An aspartate on a target loop, ringed by polar side chains from the binder, is the most distinctive residue of this site. The target is a resolvase/invertase-type recombinase catalytic domain-containing protein from Bacteroidota, possibly just one domain of it, and the binder is a nanobody. All structures and outcomes here come from prediction, so real binding may differ.

Target: MAINKYHQVGEIDNVRCSIVEQSIDSKRAEFLKSVLTLNGYEVVVAQKSDDAFDVGVTDLLFNIQMAIYGRYLKTKEGKVITPEEWKRMA

Starting nanobody: QVQLVESGGGLAKPGGSLRLSCVATGTDFKILYGGWYRQAPGKDRELVAEITRSGRTRYADSVKGRFTISRDDAKNAVYLQMSDLKSEDTAVYYCNIIVFIRRSRGYDIQDYWGQGTRVTVSS

This is the structural model for those sequences.
Amino acid sequence: MAINKYHQVGEIDNVRCSIVEQSIDSKRAEFLKSVLTLNGYEVVVAQKSDDAFDVGVTDLLFNIQMAIYGRYLKTKEGKVITPEEWKRMA
Amino acid sequence: QVQLVESGGGLAKPGGSLRLSCVATGTDFKILYGGWYRQAPGKDRELVAEITRSGRTRYADSVKGRFTISRDDAKNAVYLQMSDLKSEDTAVYYCNIIVFIRRSRGYDIQDYWGQGTRVTVSS
């Protein structure tokens, strides 16, 4: 299986994860934790510094680009999160 | 199990001062981010001021030079000192805190909002 540039596996907080985003601030990290958890993923968050965090999910086949462009992720209200909204939300 | 207690709101005259407090209570957490937001009748909630864990701050243009946000990690508190108050500052003010909570395995990151404290500035 070919891995595209946005599908990376690594360790976050000593847990093997598909990497979602790295070196993001606390508001972005909390947003990712909330949305991914709502959509059924087990989320791992590690603090890298006072103001920087890494976020991953334990589903090793998860690919954030495929999830966003495939319309897999929804808000609590059931609305699909578009790529444009994903980039703007923080 | 984190709860916020907001205080310090009320009635002020133009040019006056108020200090809002947001105290977080609970076990095994630390505050990563503190922010104050406000909502006037008929308007969307807007950011007033925010402070990160490293102490970096950002302010809405309308309050720069008049309001100061600060944090006291020993008390798990975030404060908003409001000076030179104007009628346009009349709103309900909400504290927003993001915490990092130690769990039995790993950590969790959660946000909390206060119930709001009313600030009224009138002559």

Numbering is sequential along each chain, not by an antibody scheme. The nanobody's CDR2 meets that aspartate, target Asp51, and its neighbour Asp50. CDR1 and CDR3 cover a helical face (target Ser26, Lys27, Ala29, Glu30, Lys33) and nearby strand residues (target Val45, Gln47, Phe53). Every substitution is in the nanobody, and each mutant is compared with the parent, the best design so far.

## Two aromatics in CDR3

Q: Binder Asn96 hydrogen-bonds to target Lys27, while binder Gly106 grazes target Asp13. What does Asn96Trp/Gly106Tyr do?

A: It is predicted to be neutral, and the parent stays. Trp96 packs on target Lys27, which gains a salt bridge to binder Glu50 but loses its bond to binder Tyr37 and lies near the like-charged binder Arg58. Tyr106 packs against and hydrogen-bonds to target Glu42, while binder Arg53 loses its salt bridge to target Asp50. Gains and losses may cancel.

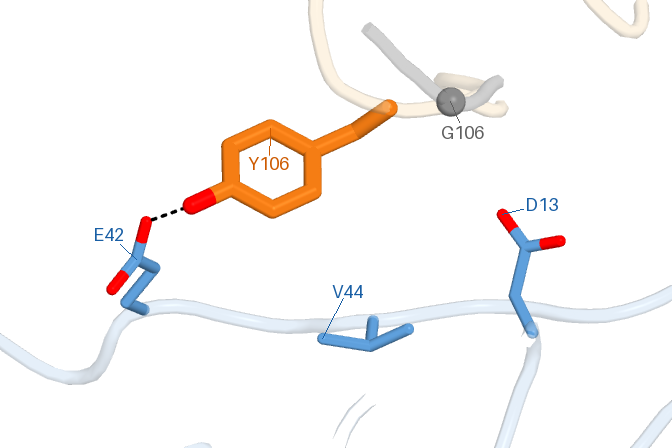
Gly106Tyr with target Asp13, Glu42 and Val44, showing the old residue in gray, the new in orange and the target in blue. Only one of the repeated predictions is pictured each time, with dashes for its possible hydrogen bonds; the description keeps to bonds found in a majority of the models.

## From acid to amide

Q: Asp108 in CDR3 forms a salt bridge with target Lys33. How does Asp108Asn fare?

A: It is predicted to be severely damaging and is dropped. No reliable pose emerges, perhaps because the lysine loses its only salt-bridge partner in this parent.

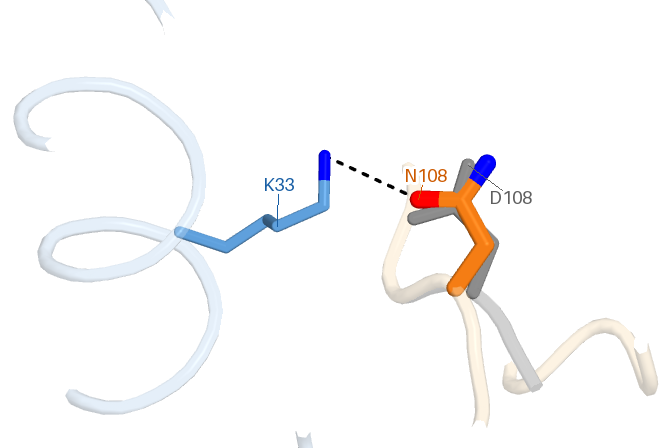
Asp108Asn with target Lys33.

## Acids in two loops

Q: Arg56 in CDR2 pairs with target Asp51, and Tyr107 in CDR3 brushes target Asp13. What follows from Arg56Asp/Tyr107Glu?

A: The modelled interface deteriorates sharply, leaving no dependable pose, and the parent stands. Both new acids would face target aspartates, so repulsion is plausible, though neither can be singled out.

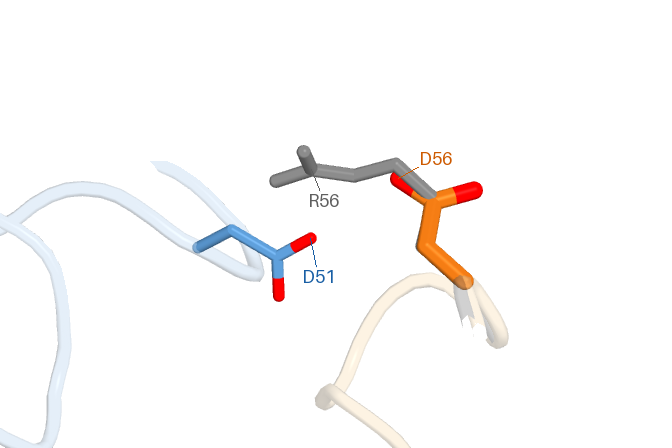
Arg56Asp, laid onto the parent's pose, with target Asp51.

## Histidine in CDR2

Q: Binder Thr52 hydrogen-bonds to target Asp51. What happens with Thr52His?

A: The substitution is predicted to be tolerated, with no gain, and is not kept. His52 packs on target Asp51, and binder Arg53 loses its salt bridge to target Asp50. The remaining CDR2 bonds may suffice.

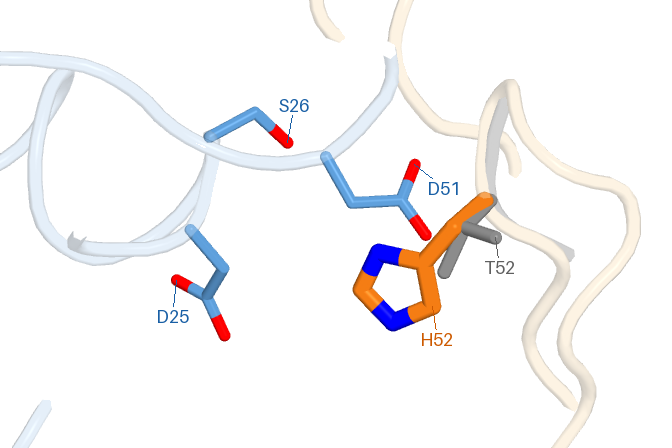
Thr52His with target Asp25, Ser26 and Asp51.

## Serine in CDR1

Q: Binder Tyr33 rests against target Lys27. What is the effect of Tyr33Ser?

A: It is predicted to impair binding greatly and is discarded. The complex cannot be placed with confidence. The ring probably covers the lysine's hydrocarbon stem, which serine is too small to do.

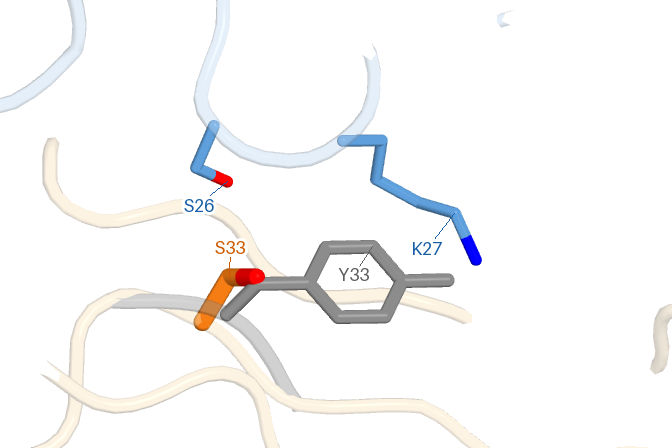
Tyr33Ser, laid onto the parent's pose, with target Ser26 and Lys27.

## Serine in CDR3

Q: Binder Phe100 packs on target Val45 and Gln47. How does Phe100Ser compare?

A: Predicted to be deleterious, it is left behind. Ser100 makes no lasting contact, and binder Lys30 loses its bond to target Gln47. Binder Arg102 and Gly106 now reach target Asp13, and binder Arg105 pairs with target Glu42, but these polar links apparently cannot replace the ring's packing.

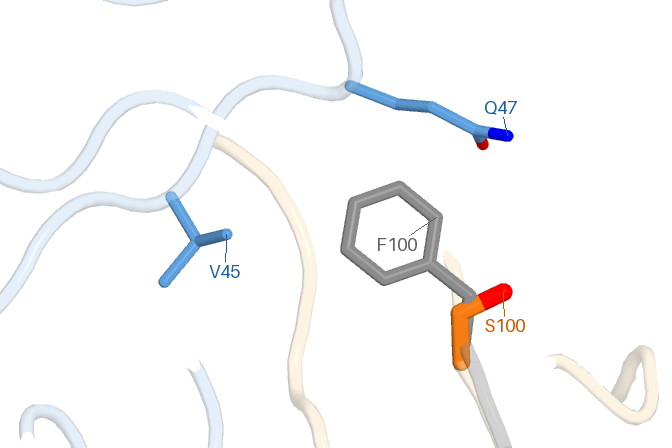
Phe100Ser with target Val45 and Gln47.

## Moving a charge along CDR3

Q: Binder Gln110 just reaches target Glu30, and binder Asp111 presses against that same acid. What does Gln110Asp/Asp111Gly bring?

A: The pair is predicted to improve binding and becomes the parent. Asp110 forms a salt bridge with target Lys33, and the Gly111 backbone hydrogen-bonds to target Glu30, although the bridge from binder Arg53 to target Asp50 disappears. Relieved repulsion and the new ion pair could both contribute.

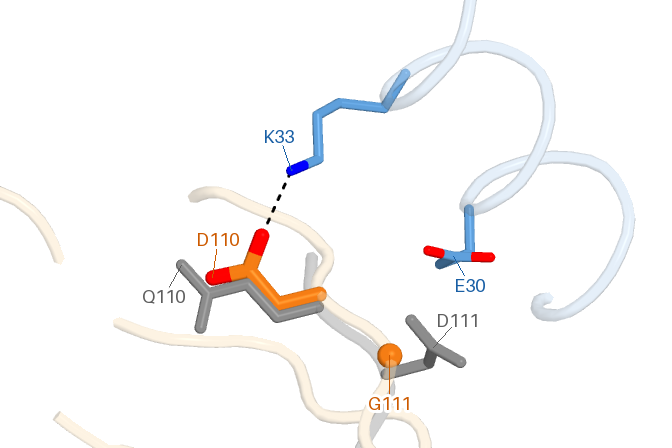
Gln110Asp/Asp111Gly with target Glu30 and Lys33.

## An isomer in CDR3

Q: Binder Ile109 nestles among target Ser26, Ala29, Glu30, Lys33 and Val45. What comes of Ile109Leu?

A: The modelled interface deteriorates, so isoleucine stays. Leu109 no longer packs on target Lys33, and binder Ile98 leaves target Ser26, although binder Tyr107 gains contacts with target Asp13 and Val45. Leucine branches farther from the backbone, which seems to fit this patch less well.

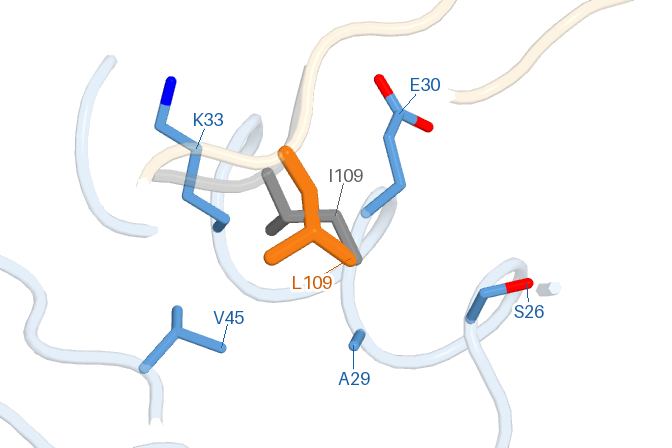
Ile109Leu with target Ser26, Ala29, Glu30, Lys33 and Val45.

## An amide in CDR1

Q: Binder Asp28 has no consistent contact with the target. What does Asp28Asn do?

A: It is predicted to be neutral, and the parent is unchanged. Asn28 also makes no lasting contact, which likely explains the indifference.

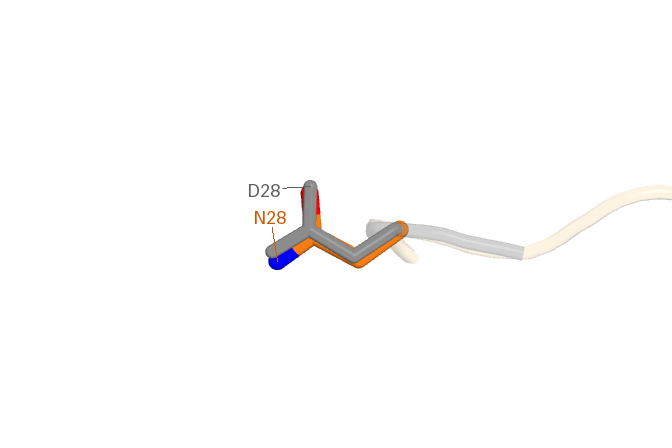
Asp28Asn, with no target residue close enough to draw.

## Tyrosine in CDR2

Q: Binder Ser54 hydrogen-bonds to target Asp51 through side chain and backbone. How does Ser54Tyr fare?

A: It is predicted to be highly deleterious and is set aside. Tyr54 contacts target Asp50 instead, and binder Thr52 moves its hydrogen bond there too. In CDR1, Lys30 loses target Gln47 and Leu32 loses target Ser26. The bulky ring probably pushes CDR2 out of register.

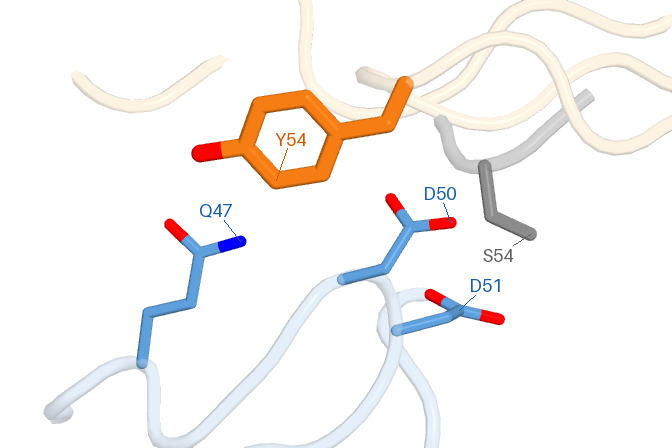
Ser54Tyr with target Gln47, Asp50 and Asp51.

## Neighbours in CDR2

Q: Binder Arg53 packs on target Asp50 and makes a backbone bond to target Asp51, which binder Ser54 also holds. What happens with Arg53Asn/Ser54Lys?

A: Binding is predicted to be badly impaired, and neither is kept. Asn53 only skims the target, Lys54 contacts target Asp50, and binder Thr52 and Lys30 lose their hydrogen bonds. The resemblance to Ser54Tyr suggests that size at position 54 matters, though losing the arginine may also hurt.

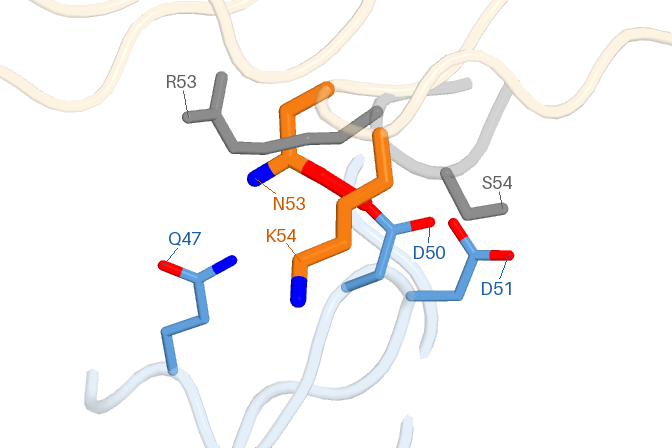
Arg53Asn/Ser54Lys with target Gln47, Asp50 and Asp51.

## Threonine at position 108

Q: In the current parent, binder Asp108 packs against target Lys33 and forms a salt bridge with it. What does Asp108Thr do?

A: It is predicted to be advantageous and becomes the parent. Thr108 only brushes target Lys33 and Val45, so its contacts do not explain the gain. Unlike in the Asp108Asn mutant, binder Asp110 is present to pair with the lysine, possibly making a second acid dispensable.

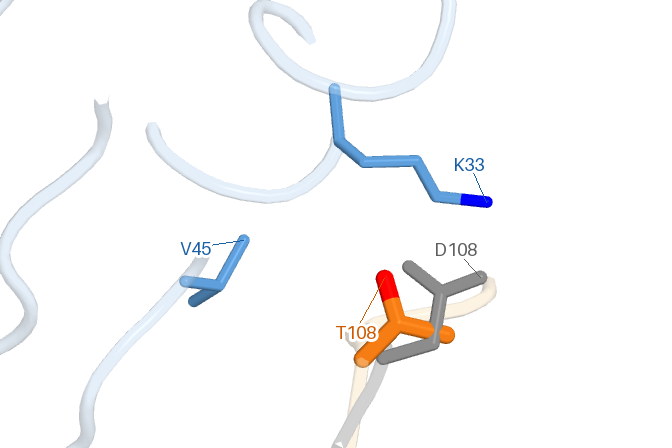
Asp108Thr with target Lys33 and Val45.

## CDR1 and CDR2 together

Q: Binder Tyr33 leans on target Lys27, and binder Ser54 bonds to target Asp51. What results from Tyr33Glu/Ser54Tyr?

A: The combination is predicted to be very damaging and is dropped. No trustworthy pose remains. Ser54Tyr was harmful alone, so glutamate's share is unknown, but its opposite charge to target Lys27 brings no rescue.

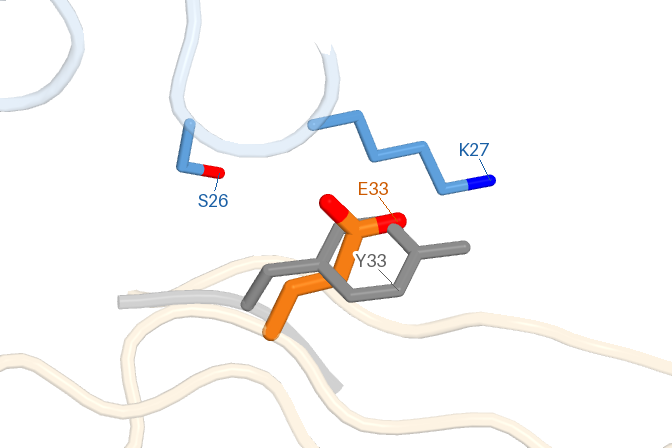
Tyr33Glu, laid onto the parent's pose, with target Ser26 and Lys27.

## Threonine at position 109

Q: Binder Ile109 packs across the target helix and Val45, and makes a backbone bond to target Lys33. How does Ile109Thr compare?

A: The modelled interface deteriorates greatly, and the parent holds. Thr109 keeps the backbone bond but packs only on target Glu30. Threonine branches like isoleucine, so together with Ile109Leu this suggests that both shape and nonpolar bulk count.

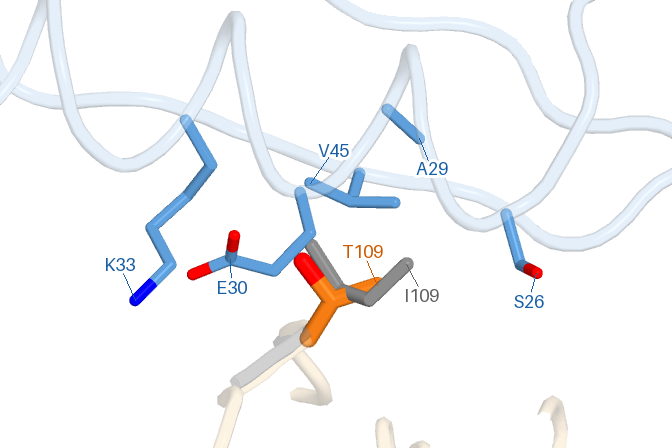
Ile109Thr with target Ser26, Ala29, Glu30, Lys33 and Val45.

## Methionine and glutamate

Q: Binder Lys30 hydrogen-bonds to target Gln47, while binder Thr108 lightly touches target Lys33 and Val45. What does Lys30Met/Thr108Glu do?

A: It is predicted to impair binding severely and is not kept. Glu108 forms a salt bridge with target Lys33, but Met30 scarcely reaches target Gln47, and binder Phe100 leaves target Val45. Weakened contact with the strand may outweigh the bridge, and either substitution could be responsible.

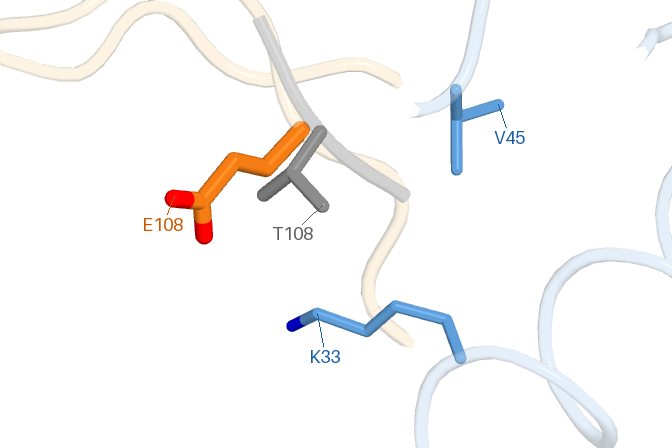
Thr108Glu with target Lys33 and Val45.

## Swapping bases in CDR2

Q: Binder Arg58 makes no persistent contact with the target. What is the effect of Arg58Lys?

A: Predicted binding is essentially unchanged, and the parent stays. Lys58 keeps the charge and likewise has no steady partner, so the interface probably barely notices.

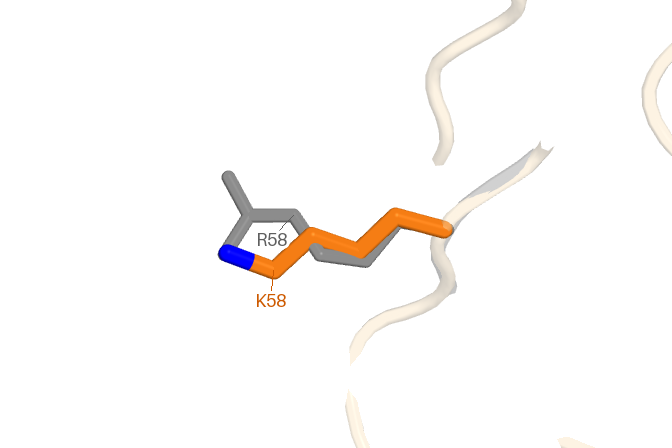
Arg58Lys, with no target residue close enough to draw.

## What this target wants

The best design carries Asp108Thr/Gln110Asp/Asp111Gly. It has a confidently modelled interface and is predicted to bind far better than the starting nanobody.

Final nanobody: QVQLVESGGGLAKPGGSLRLSCVATGTDFKILYGGWYRQAPGKDRELVAEITRSGRTRYADSVKGRFTISRDDAKNAVYLQMSDLKSEDTAVYYCNIIVFIRRSRGYTIDGYWGQGTRVTVSS

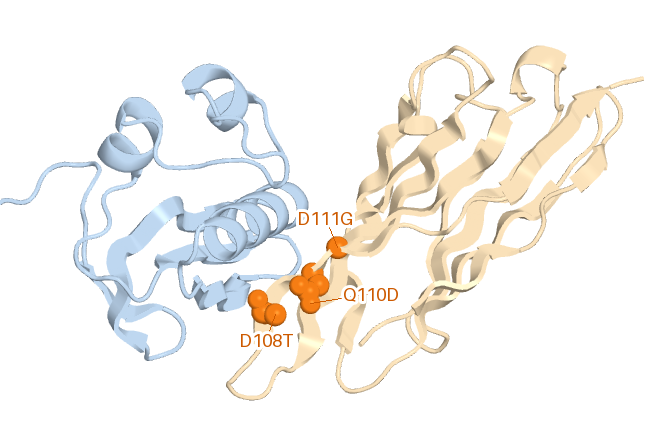
The final complex, with the target in pale blue, the binder in pale orange and side chains that differ from the start as orange spheres.

The predictions favor close nonpolar packing: binder Ile109 between the target helix and Val45, an aromatic ring at binder position 33 against target Lys27, and another at position 100 over target Val45 and Gln47. Binder Leu32 and Ile98 add packing, and binder Lys30 bonds to target Gln47, though none is tested alone.

At target Asp50 and Asp51, they favor a small hydrogen-bonding residue at binder position 54, flanked in the best design by Arg53 and Arg56, both forming salt bridges there. Position 52 accepts threonine or histidine. Along the helix, they favor an acid at binder position 110 for target Lys33, with threonine at 108 and glycine at 111.

They argue against bulk at binder position 54, shrinking either aromatic, reshaping Ile109 and leaving target Lys33 unpaired, and probably against acids facing target Glu30 or Asp51. An added salt bridge is no guarantee of better predicted binding when packing is lost elsewhere.